# Designing a nanobody against a bacterial SACSIN-like protein

The target is a putative conserved bacterial protein, annotated as resembling the C-terminal domain of the eukaryotic chaperone SACSIN.

Target sequence: MLDTAIYHCQQAAEKAVKGYLVFCDQEFERTHDIELLVQTAARYAQGFLNWIDVGIKLTPYARIYRYPGYAGEPDSEQVAWALSAAEGLYRFVVSLLPPEIGTE

Starting nanobody, numbered sequentially along the chain: QVQLVESGGGLVQAGGSLRLSCAASGFSLAGLHVAWYRQAPGKEREWVAAIPGEVDKTKYADSVKGRFTISRDNAKNTVYLQMNSLKPEDTAVYYCYVVDSGAYWGQGTQVTVSA

Predicted complex (target, then binder):
Amino acid sequence: MLDTAIYHCQQAAEKAVKGYLVFCDQEFERTHDIELLVQTAARYAQGFLNWIDVGIKLTPYARIYRYPGYAGEPDSEQVAWALSAAEGLYRFVVSLLPPEIGTE
Amino acid sequence: QVQLVESGGGLVQAGGSLRLSCAASGFSLAGLHVAWYRQAPGKEREWVAAIPGEVDKTKYADSVKGRFTISRDNAKNTVYLQMNSLKPEDTAVYYCYVVDSGAYWGQGTQVTVSA
Repeated sequence: MLDTAIYHCQQAAEKAVKGYLVFCDQEFERTHDIELLVQTAARYAQGFLNWIDVGIKLTPYARIYRYPGYAGEPDSEQVAWALSAAEGLYRFVVSLLPPEIGTE
Repeated sequence: QVQLVESGGGLVQAGGSLRLSCAASGFSLAGLHVAWYRQAPGKEREWVAAIPGEVDKTKYADSVKGRFTISRDNAKNTVYLQMNSLKPEDTAVYYCYVVDSGAYWGQGTQVTVSA
């Protein structure tokens, strides 16, 4: 439950930043490293610099919690933070994109 | 005291051209993703064009592609929208939009294209 939620927070954030890079026609490595993706995106929108710490903290969740039950449950404060952080980064990305891209 | 000010709107005949300017004060546009939106009477605001921090990555709505060109002059802290081959359907208030730590809209400039 909580491990599934925190994994999906990482996935949502990763996909949002990749969506912006696709919009910019920027090639990027196949990676779950949100920090790297955010650093790359900052070249196109400097506001991404405010999200580097979020990228650092969300990135491990792609590996640690990929498989439900494998790593044990994260605590509820960790999940609450991850939901808020991923939502914040997602909203920032959506604010940069046309309403018909990445808004569903 | 962050401010975006659009200018260059006006009345023009179909087939004509206008150049819109979006000048920022209180902050720098360098490195920022800047977009143009427009809103016709009774319609929702529509995305038109964007220029990310690198100028060779400009993006356009299909309805304006080939006719409009967005550009940036960081020395003047200004983003431009060159509008060619204007159509009556381009009639709208045009807004400059930028997001850094917050989202900023200009007050808009009216473009009216007569048949």

All structures and outcomes here are computed from models of the binding interface, and none has been measured.

1. What does P52M, in the nanobody's CDR2, do to the starting design? Predicted affinity is much higher. The proline lies against target C24 and Y44, whereas methionine rests against F23 and Y44. Its longer, flexible, nonpolar side chain probably fits better between these aromatic residues. Elsewhere, binder K57 gains a salt bridge to target D25 and binder Y97 settles against target S95, while binder E54 loses touch with target Y44. This design becomes the baseline, the best so far and the one on which further mutations are made.

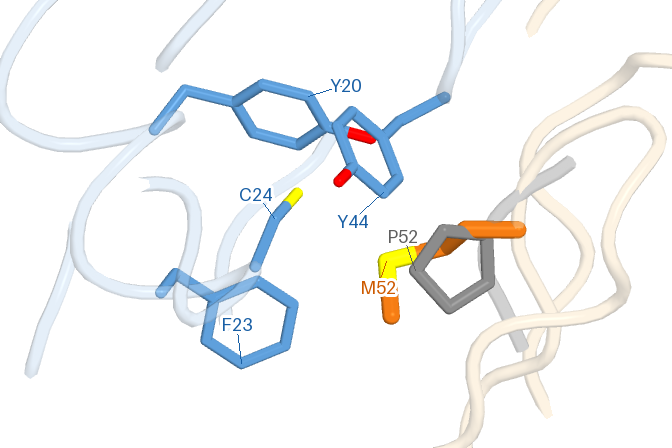
P52M near target Y20, F23, C24 and Y44, with the old side chain in gray, the new one in orange and the target's residues in blue. Here and below, any dashes link polar atoms that lie close in one sampled model; the text follows the consensus of the predictions, so the two can differ.

2. How does the baseline respond to L32V in CDR1, K59P in CDR2 and S101L in CDR3? The design comes out far behind in the prediction, with no reliable placement on the target. In the baseline, L32 only grazes target Y44 and Q46, and S101 grazes N50. K59 does more: it lies along target F23, hydrogen-bonds to its backbone and forms a salt bridge with D25. Proline has neither the reach nor the charge for this, making K59P a plausible cause, though the three mutations cannot be separated. None is kept.

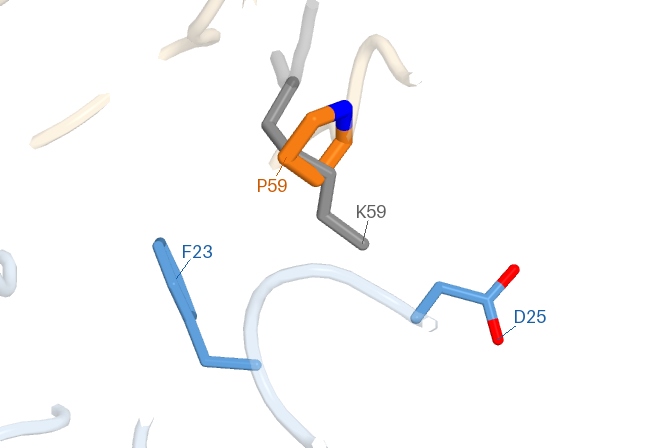
K59P beside target F23 and D25.

3. What follows from L32A and H33Y in CDR1, together with V55T in CDR2? Predicted affinity is higher. A32 remains at the margin, brushing target Q46. Y33 keeps histidine's contacts with target Y20 and L96, including a hydrogen bond to the L96 backbone, but gives up the hydrogen bond to Y20 and the contact with A45. Where V55 had no consistent partner, T55 sits against target R43 and Y44 and makes a backbone-to-backbone hydrogen bond with R43. Binder E54 also bonds to that backbone, and M52 reaches target C24. A closer fit of CDR2 may explain the gain, but no mutation can take sole credit. All three enter the baseline.

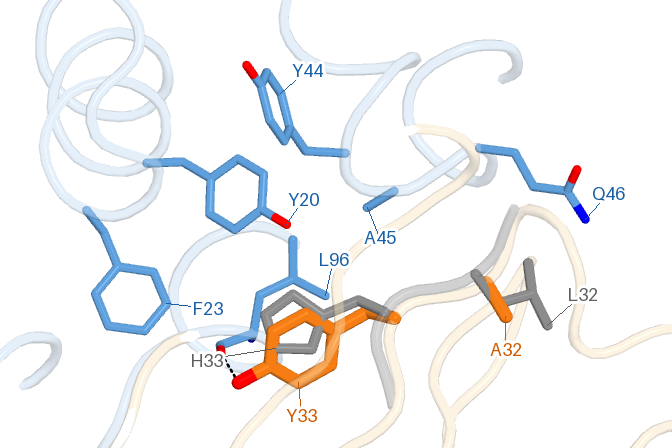
H33Y and L32A among target Y20, F23, Y44, A45, Q46 and L96.

4. What happens with G31Q in CDR1 plus Y97L and V99I in CDR3? The combination is predicted to be very harmful, and the model cannot settle on a bound arrangement. In the baseline, G31 pairs its backbone with that of target Q46, Y97 hydrogen-bonds to the backbone of target S95, and V99 fits against target F92 and L96. Glutamine could crowd the close backbone approach, leucine has no polar side-chain group, and isoleucine needs more room than valine. Any of these might matter, and the baseline stands.

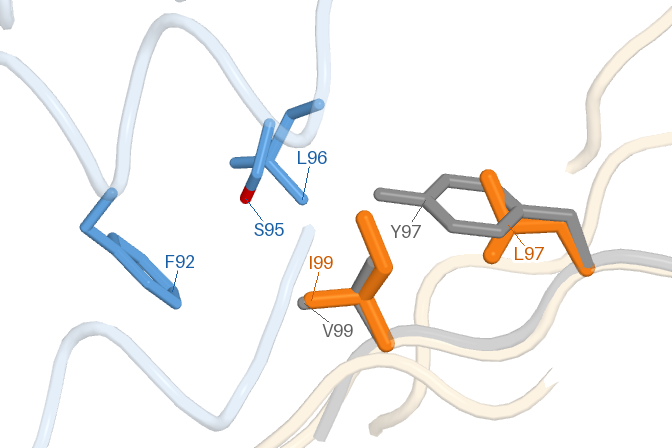
V99I and Y97L, overlaid on the baseline pose, near target F92, S95 and L96.

5. Where do Y33L in CDR1, K57R in CDR2 and D100N in CDR3 leave the design? It falls far behind in the prediction, without a dependable binding geometry. Leucine removes the ring that lies against target Y20 and L96. Arginine keeps the charge with which K57 pairs with target D25, but in a bulkier group. Asparagine neutralizes D100, which hydrogen-bonds to target Q46. The last two mutations look conservative, yet this result cannot clear or blame either one. All three are dropped.

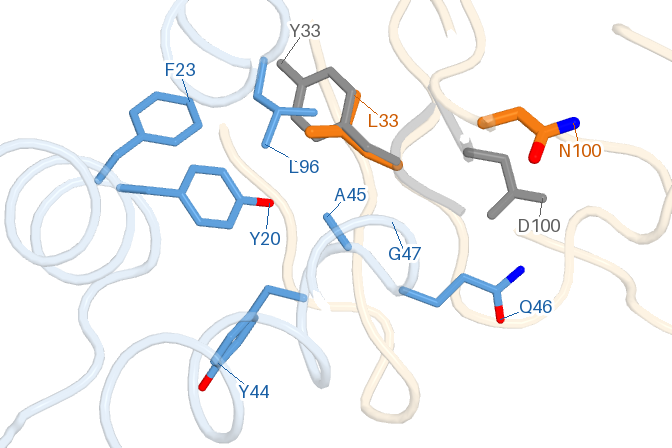
Y33L and D100N, overlaid on the baseline pose, with target residues including Y20, Q46 and L96.

6. What is the effect of M52P and T55I in CDR2 with V99T in CDR3? Predicted affinity is much lower, and the nanobody shifts on the target. P52 retains target Y44 but loses F23 and C24. I55 still touches target R43 and Y44, without the backbone hydrogen bond. The more polar T99 keeps target L96, leaves F92 and hydrogen-bonds to Y20. Binder Y33 is displaced too, moving from target Y20 and L96 to F23, C24 and the Y44 backbone. The new contacts apparently do not repay the lost ones, and the loss with proline agrees with design 1. The baseline is unchanged.

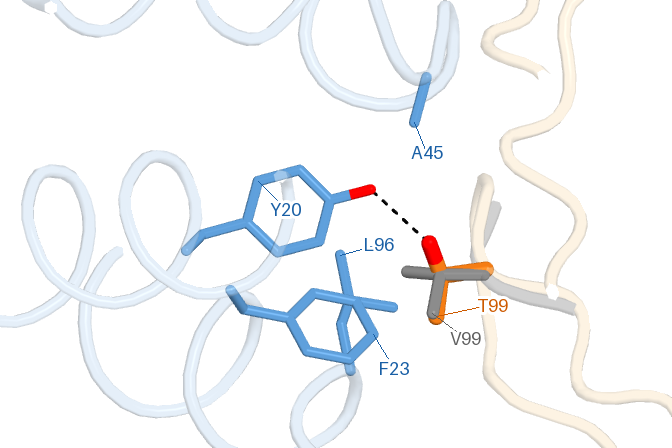
V99T near target Y20, F23, A45 and L96, with the earlier binder overlaid on the new pose.

7. How does Y97K, in CDR3, fare alone? It is predicted to be harmful. Lysine still hydrogen-bonds to the backbone of target S95, so that bond alone does not account for the value of tyrosine. Over in CDR2, binder T55 loses its backbone bond to target R43. A rigid ring may hold the interface in place better than a flexible, charged chain, although the contacts do not show how the effect would travel. Y97 stays.

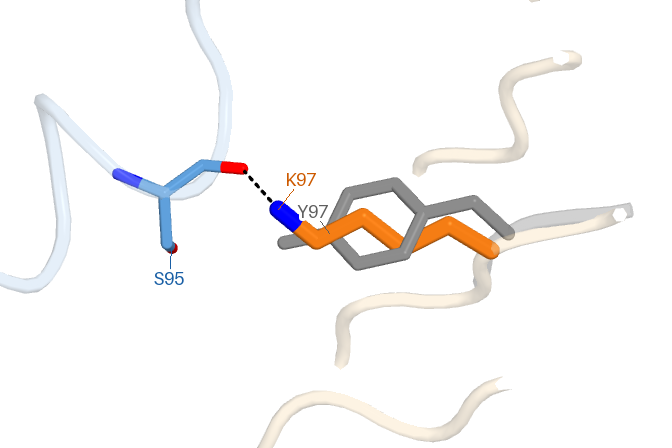
Y97K beside target S95.

8. What about K59S, in CDR2, as a single mutation? Predicted affinity is much lower, and no trustworthy complex emerges. Serine is short and uncharged, so it cannot form lysine's salt bridge with target D25 and is unlikely to reproduce its contact and hydrogen bond with F23. Here the loss belongs to one position, which strengthens the suspicion about K59P in design 2. Length and positive charge may both count, and K59 is retained.

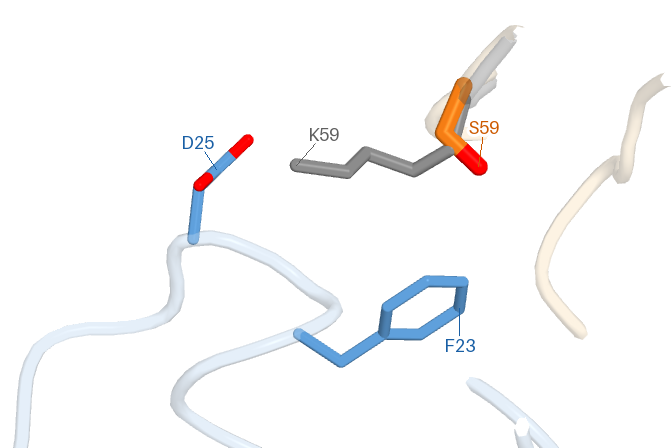
K59S, overlaid on the baseline pose, beside target F23 and D25.

9. What comes of combining S28G in CDR1, G53R in CDR2 and D100E in CDR3? The design comes out far behind in the prediction, and its position on the target is uncertain. S28 has no lasting target contact, though glycine could loosen its loop. G53 makes a backbone-to-backbone hydrogen bond with target Y44, where a large arginine might be hard to accommodate. Glutamate lengthens the acidic side chain that meets target Q46. Crowding at position 53 is a reasonable guess, but is not isolated here. The baseline holds.

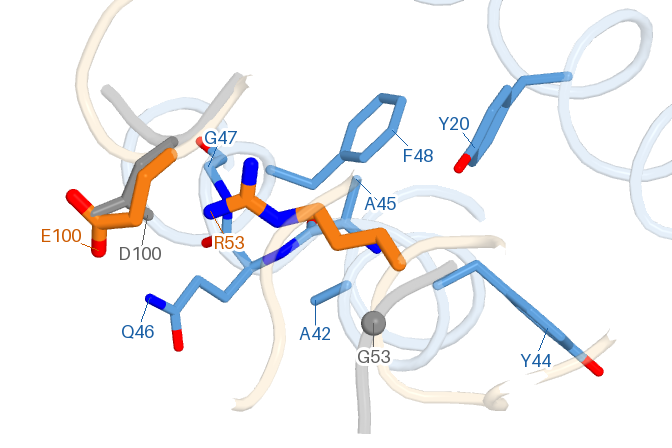
G53R and D100E, overlaid on the baseline pose, with target residues including Y44, A45 and Q46.

10. How do S28T in CDR1 and M52P and T55V in CDR2 compare with the baseline? Together they are predicted to be very harmful, leaving no convincing docked structure. S28 lies outside the steady contacts. The other two mutations restore starting residues, removing the methionine that meets target F23, C24 and Y44 and the threonine that sits by R43. Undoing these parts of designs 1 and 3 probably weakens the fit of CDR2, though S28T may contribute. None is carried forward.

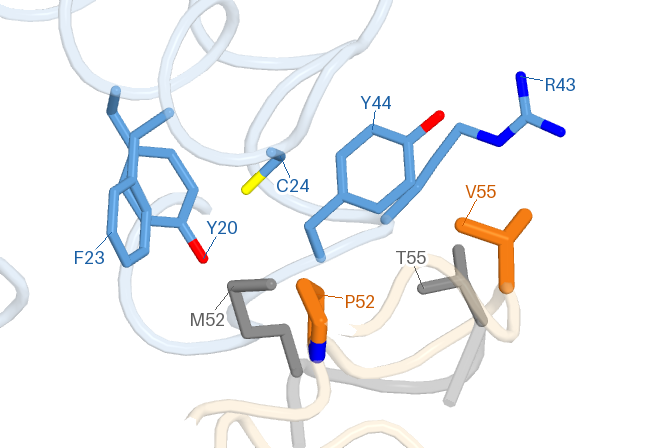
M52P and T55V near target Y20, F23, C24, R43 and Y44.

11. What does Y33F do in CDR1? It is predicted to be harmless, with affinity about the same. Phenylalanine keeps the contacts with target Y20 and L96 but, lacking a hydroxyl, loses the hydrogen bond to the L96 backbone. This suggests that the ring's fit matters more than that bond. With no gain, the baseline keeps Y33.

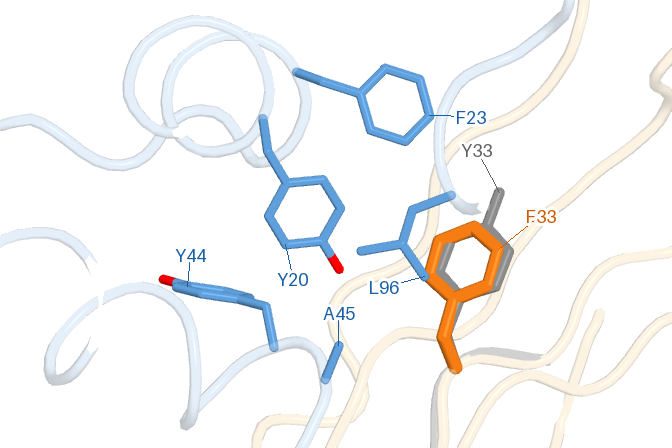
Y33F among target Y20, F23, Y44, A45 and L96.

12. And what does Y33K do at the same position? Predicted affinity drops sharply, and the model finds no credible way to seat the nanobody. Lysine puts a flexible chain and a positive charge where a flat ring meets the largely nonpolar surface of target Y20 and L96. Histidine, tyrosine and phenylalanine all support a modelled complex, while lysine and the leucine-containing design 5 do not, which points to a preference for an aromatic side chain. Y33 remains.

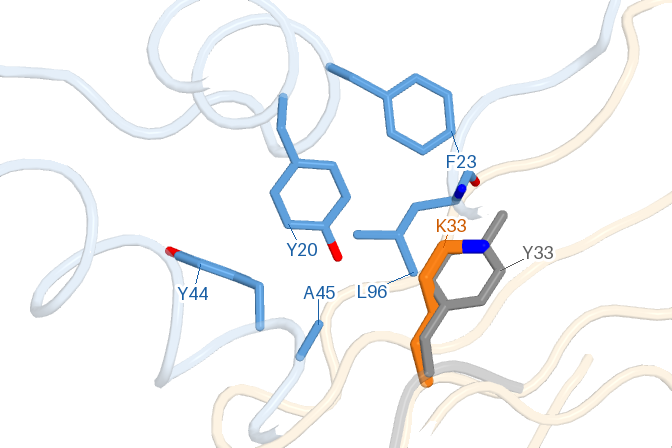
Y33K, overlaid on the baseline pose, among target Y20, F23, Y44, A45 and L96.

13. How does D100L, in CDR3, change the picture? Predicted affinity is essentially unchanged. Aspartate touches and hydrogen-bonds to target Q46, whereas leucine only skims G47 and F92. That bond therefore seems dispensable, perhaps because water can satisfy these polar groups equally well. This also makes position 100 a less likely culprit in designs 5 and 9, although those use other residues. The baseline keeps D100.

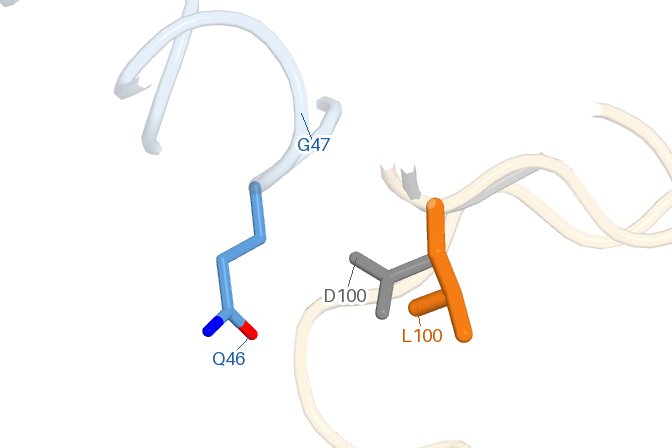
D100L near target Q46 and G47.

14. What results from A32K in CDR1, T55S in CDR2 and Y97F in CDR3? The design lands far behind in the prediction, with no well-defined bound structure. Lysine adds bulk and charge where alanine just brushes target Q46. Serine removes a methyl group from the residue lying against target R43 and Y44. Phenylalanine lacks the hydroxyl that presumably bonds to the backbone of target S95. Losing a hydroxyl is tolerated at binder position 33, but that need not hold at 97, and this group cannot settle the matter. The mutations are discarded.

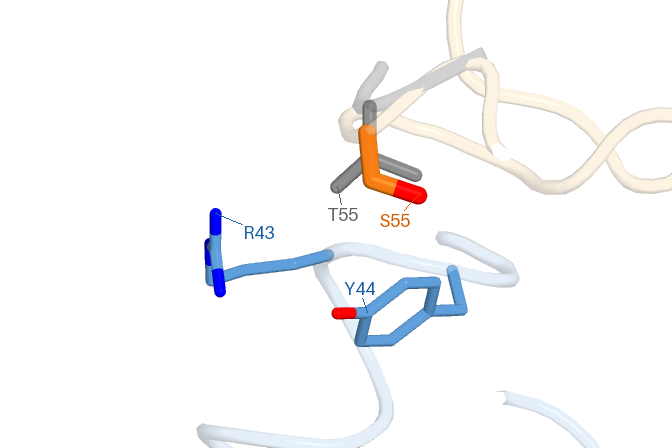
T55S, overlaid on the baseline pose, beside target R43 and Y44.

15. What is the outcome of D56S in CDR2 with G102T and A103P in CDR3? This design comes out ahead in the prediction. None of these positions makes a persistent contact with the target before or after, so the contacts do not explain the gain. Threonine and proline may stiffen CDR3, and removing a negative charge may alter the surroundings of CDR2, but both ideas are conjecture. The three mutations join the baseline together.

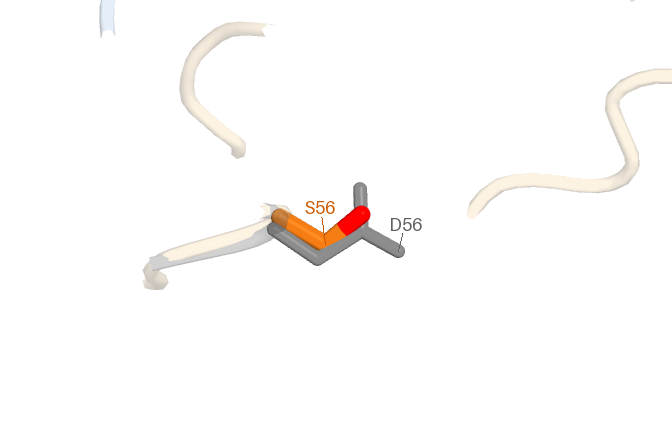
D56S, with no target residue close enough to be drawn.

16. How does the design do with G31A in CDR1, G53F in CDR2 and D100T in CDR3? Predicted affinity is much lower. A31 touches target Q46 but loses glycine's backbone hydrogen bond to it. F53 keeps the backbone bond to target Y44 and adds contacts with R43, Y44 and Q46, while T100 leaves Q46 and only skims G47 and F92. Binder K57 gains target C24, but Y33 loses target Y20, and both E54 and T55 lose their backbone bonds to target R43. Side chains at the former glycines may wedge the loops out of place, so the added contacts bring no net benefit. The baseline is kept.

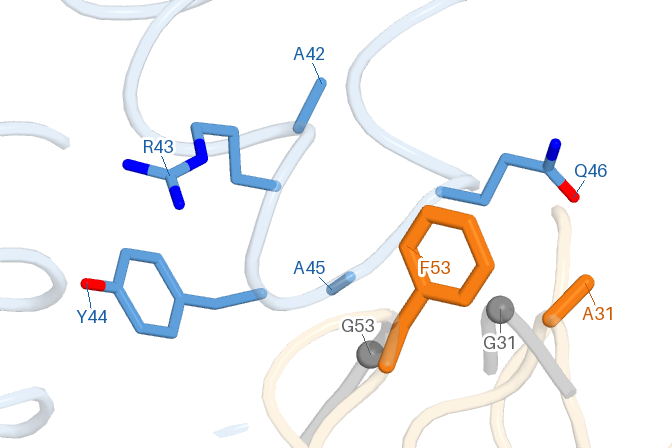
G53F and G31A near target A42, R43, Y44, A45 and Q46.

Design 15 is the best overall, with a confidently modelled interface and much higher predicted affinity than the start. It carries L32A, H33Y, P52M, V55T, D56S, G102T and A103P.

Final sequence: QVQLVESGGGLVQAGGSLRLSCAASGFSLAGAYVAWYRQAPGKEREWVAAIMGETSKTKYADSVKGRFTISRDNAKNTVYLQMNSLKPEDTAVYYCYVVDSTPYWGQGTQVTVSA

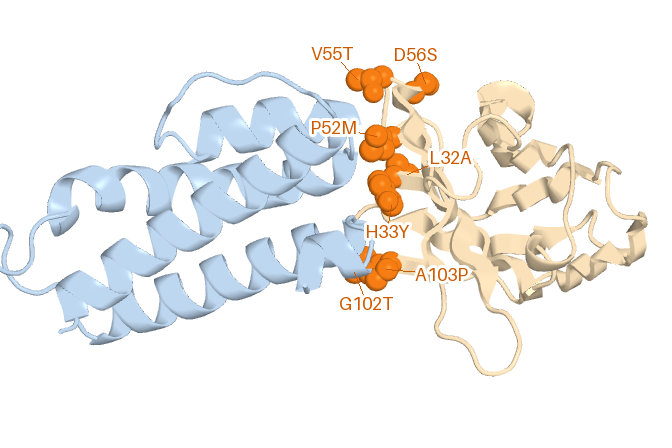
The final complex, with the target in pale blue, the nanobody in pale orange and the side chains that differ from the start as orange spheres.

For this target, the predictions favor a nonpolar core bordered by backbone hydrogen bonds and salt bridges. On the binder, they favor methionine over proline at 52, against target F23, C24 and Y44, and an aromatic ring at 33, against target Y20 and L96. They favor a long, positive lysine at 59 for target F23 and D25, and tyrosine over lysine at 97, beside target S95.

The evidence is less direct, coming from grouped mutations, for glycine at 31 and 53 against the target Q46 and Y44 backbones, threonine at 55 by target R43, lysine at 57 by target D25, and valine at 99 against target F92 and L96. Binder framework residues Y37 and W47 cover target P99, P98 and F23, but are never varied. Position 100 accepts leucine as readily as aspartate. The predictions argue against lysine at 33 or 97, shortening K59, restoring P52 and, more tentatively, adding bulk where the two backbones meet.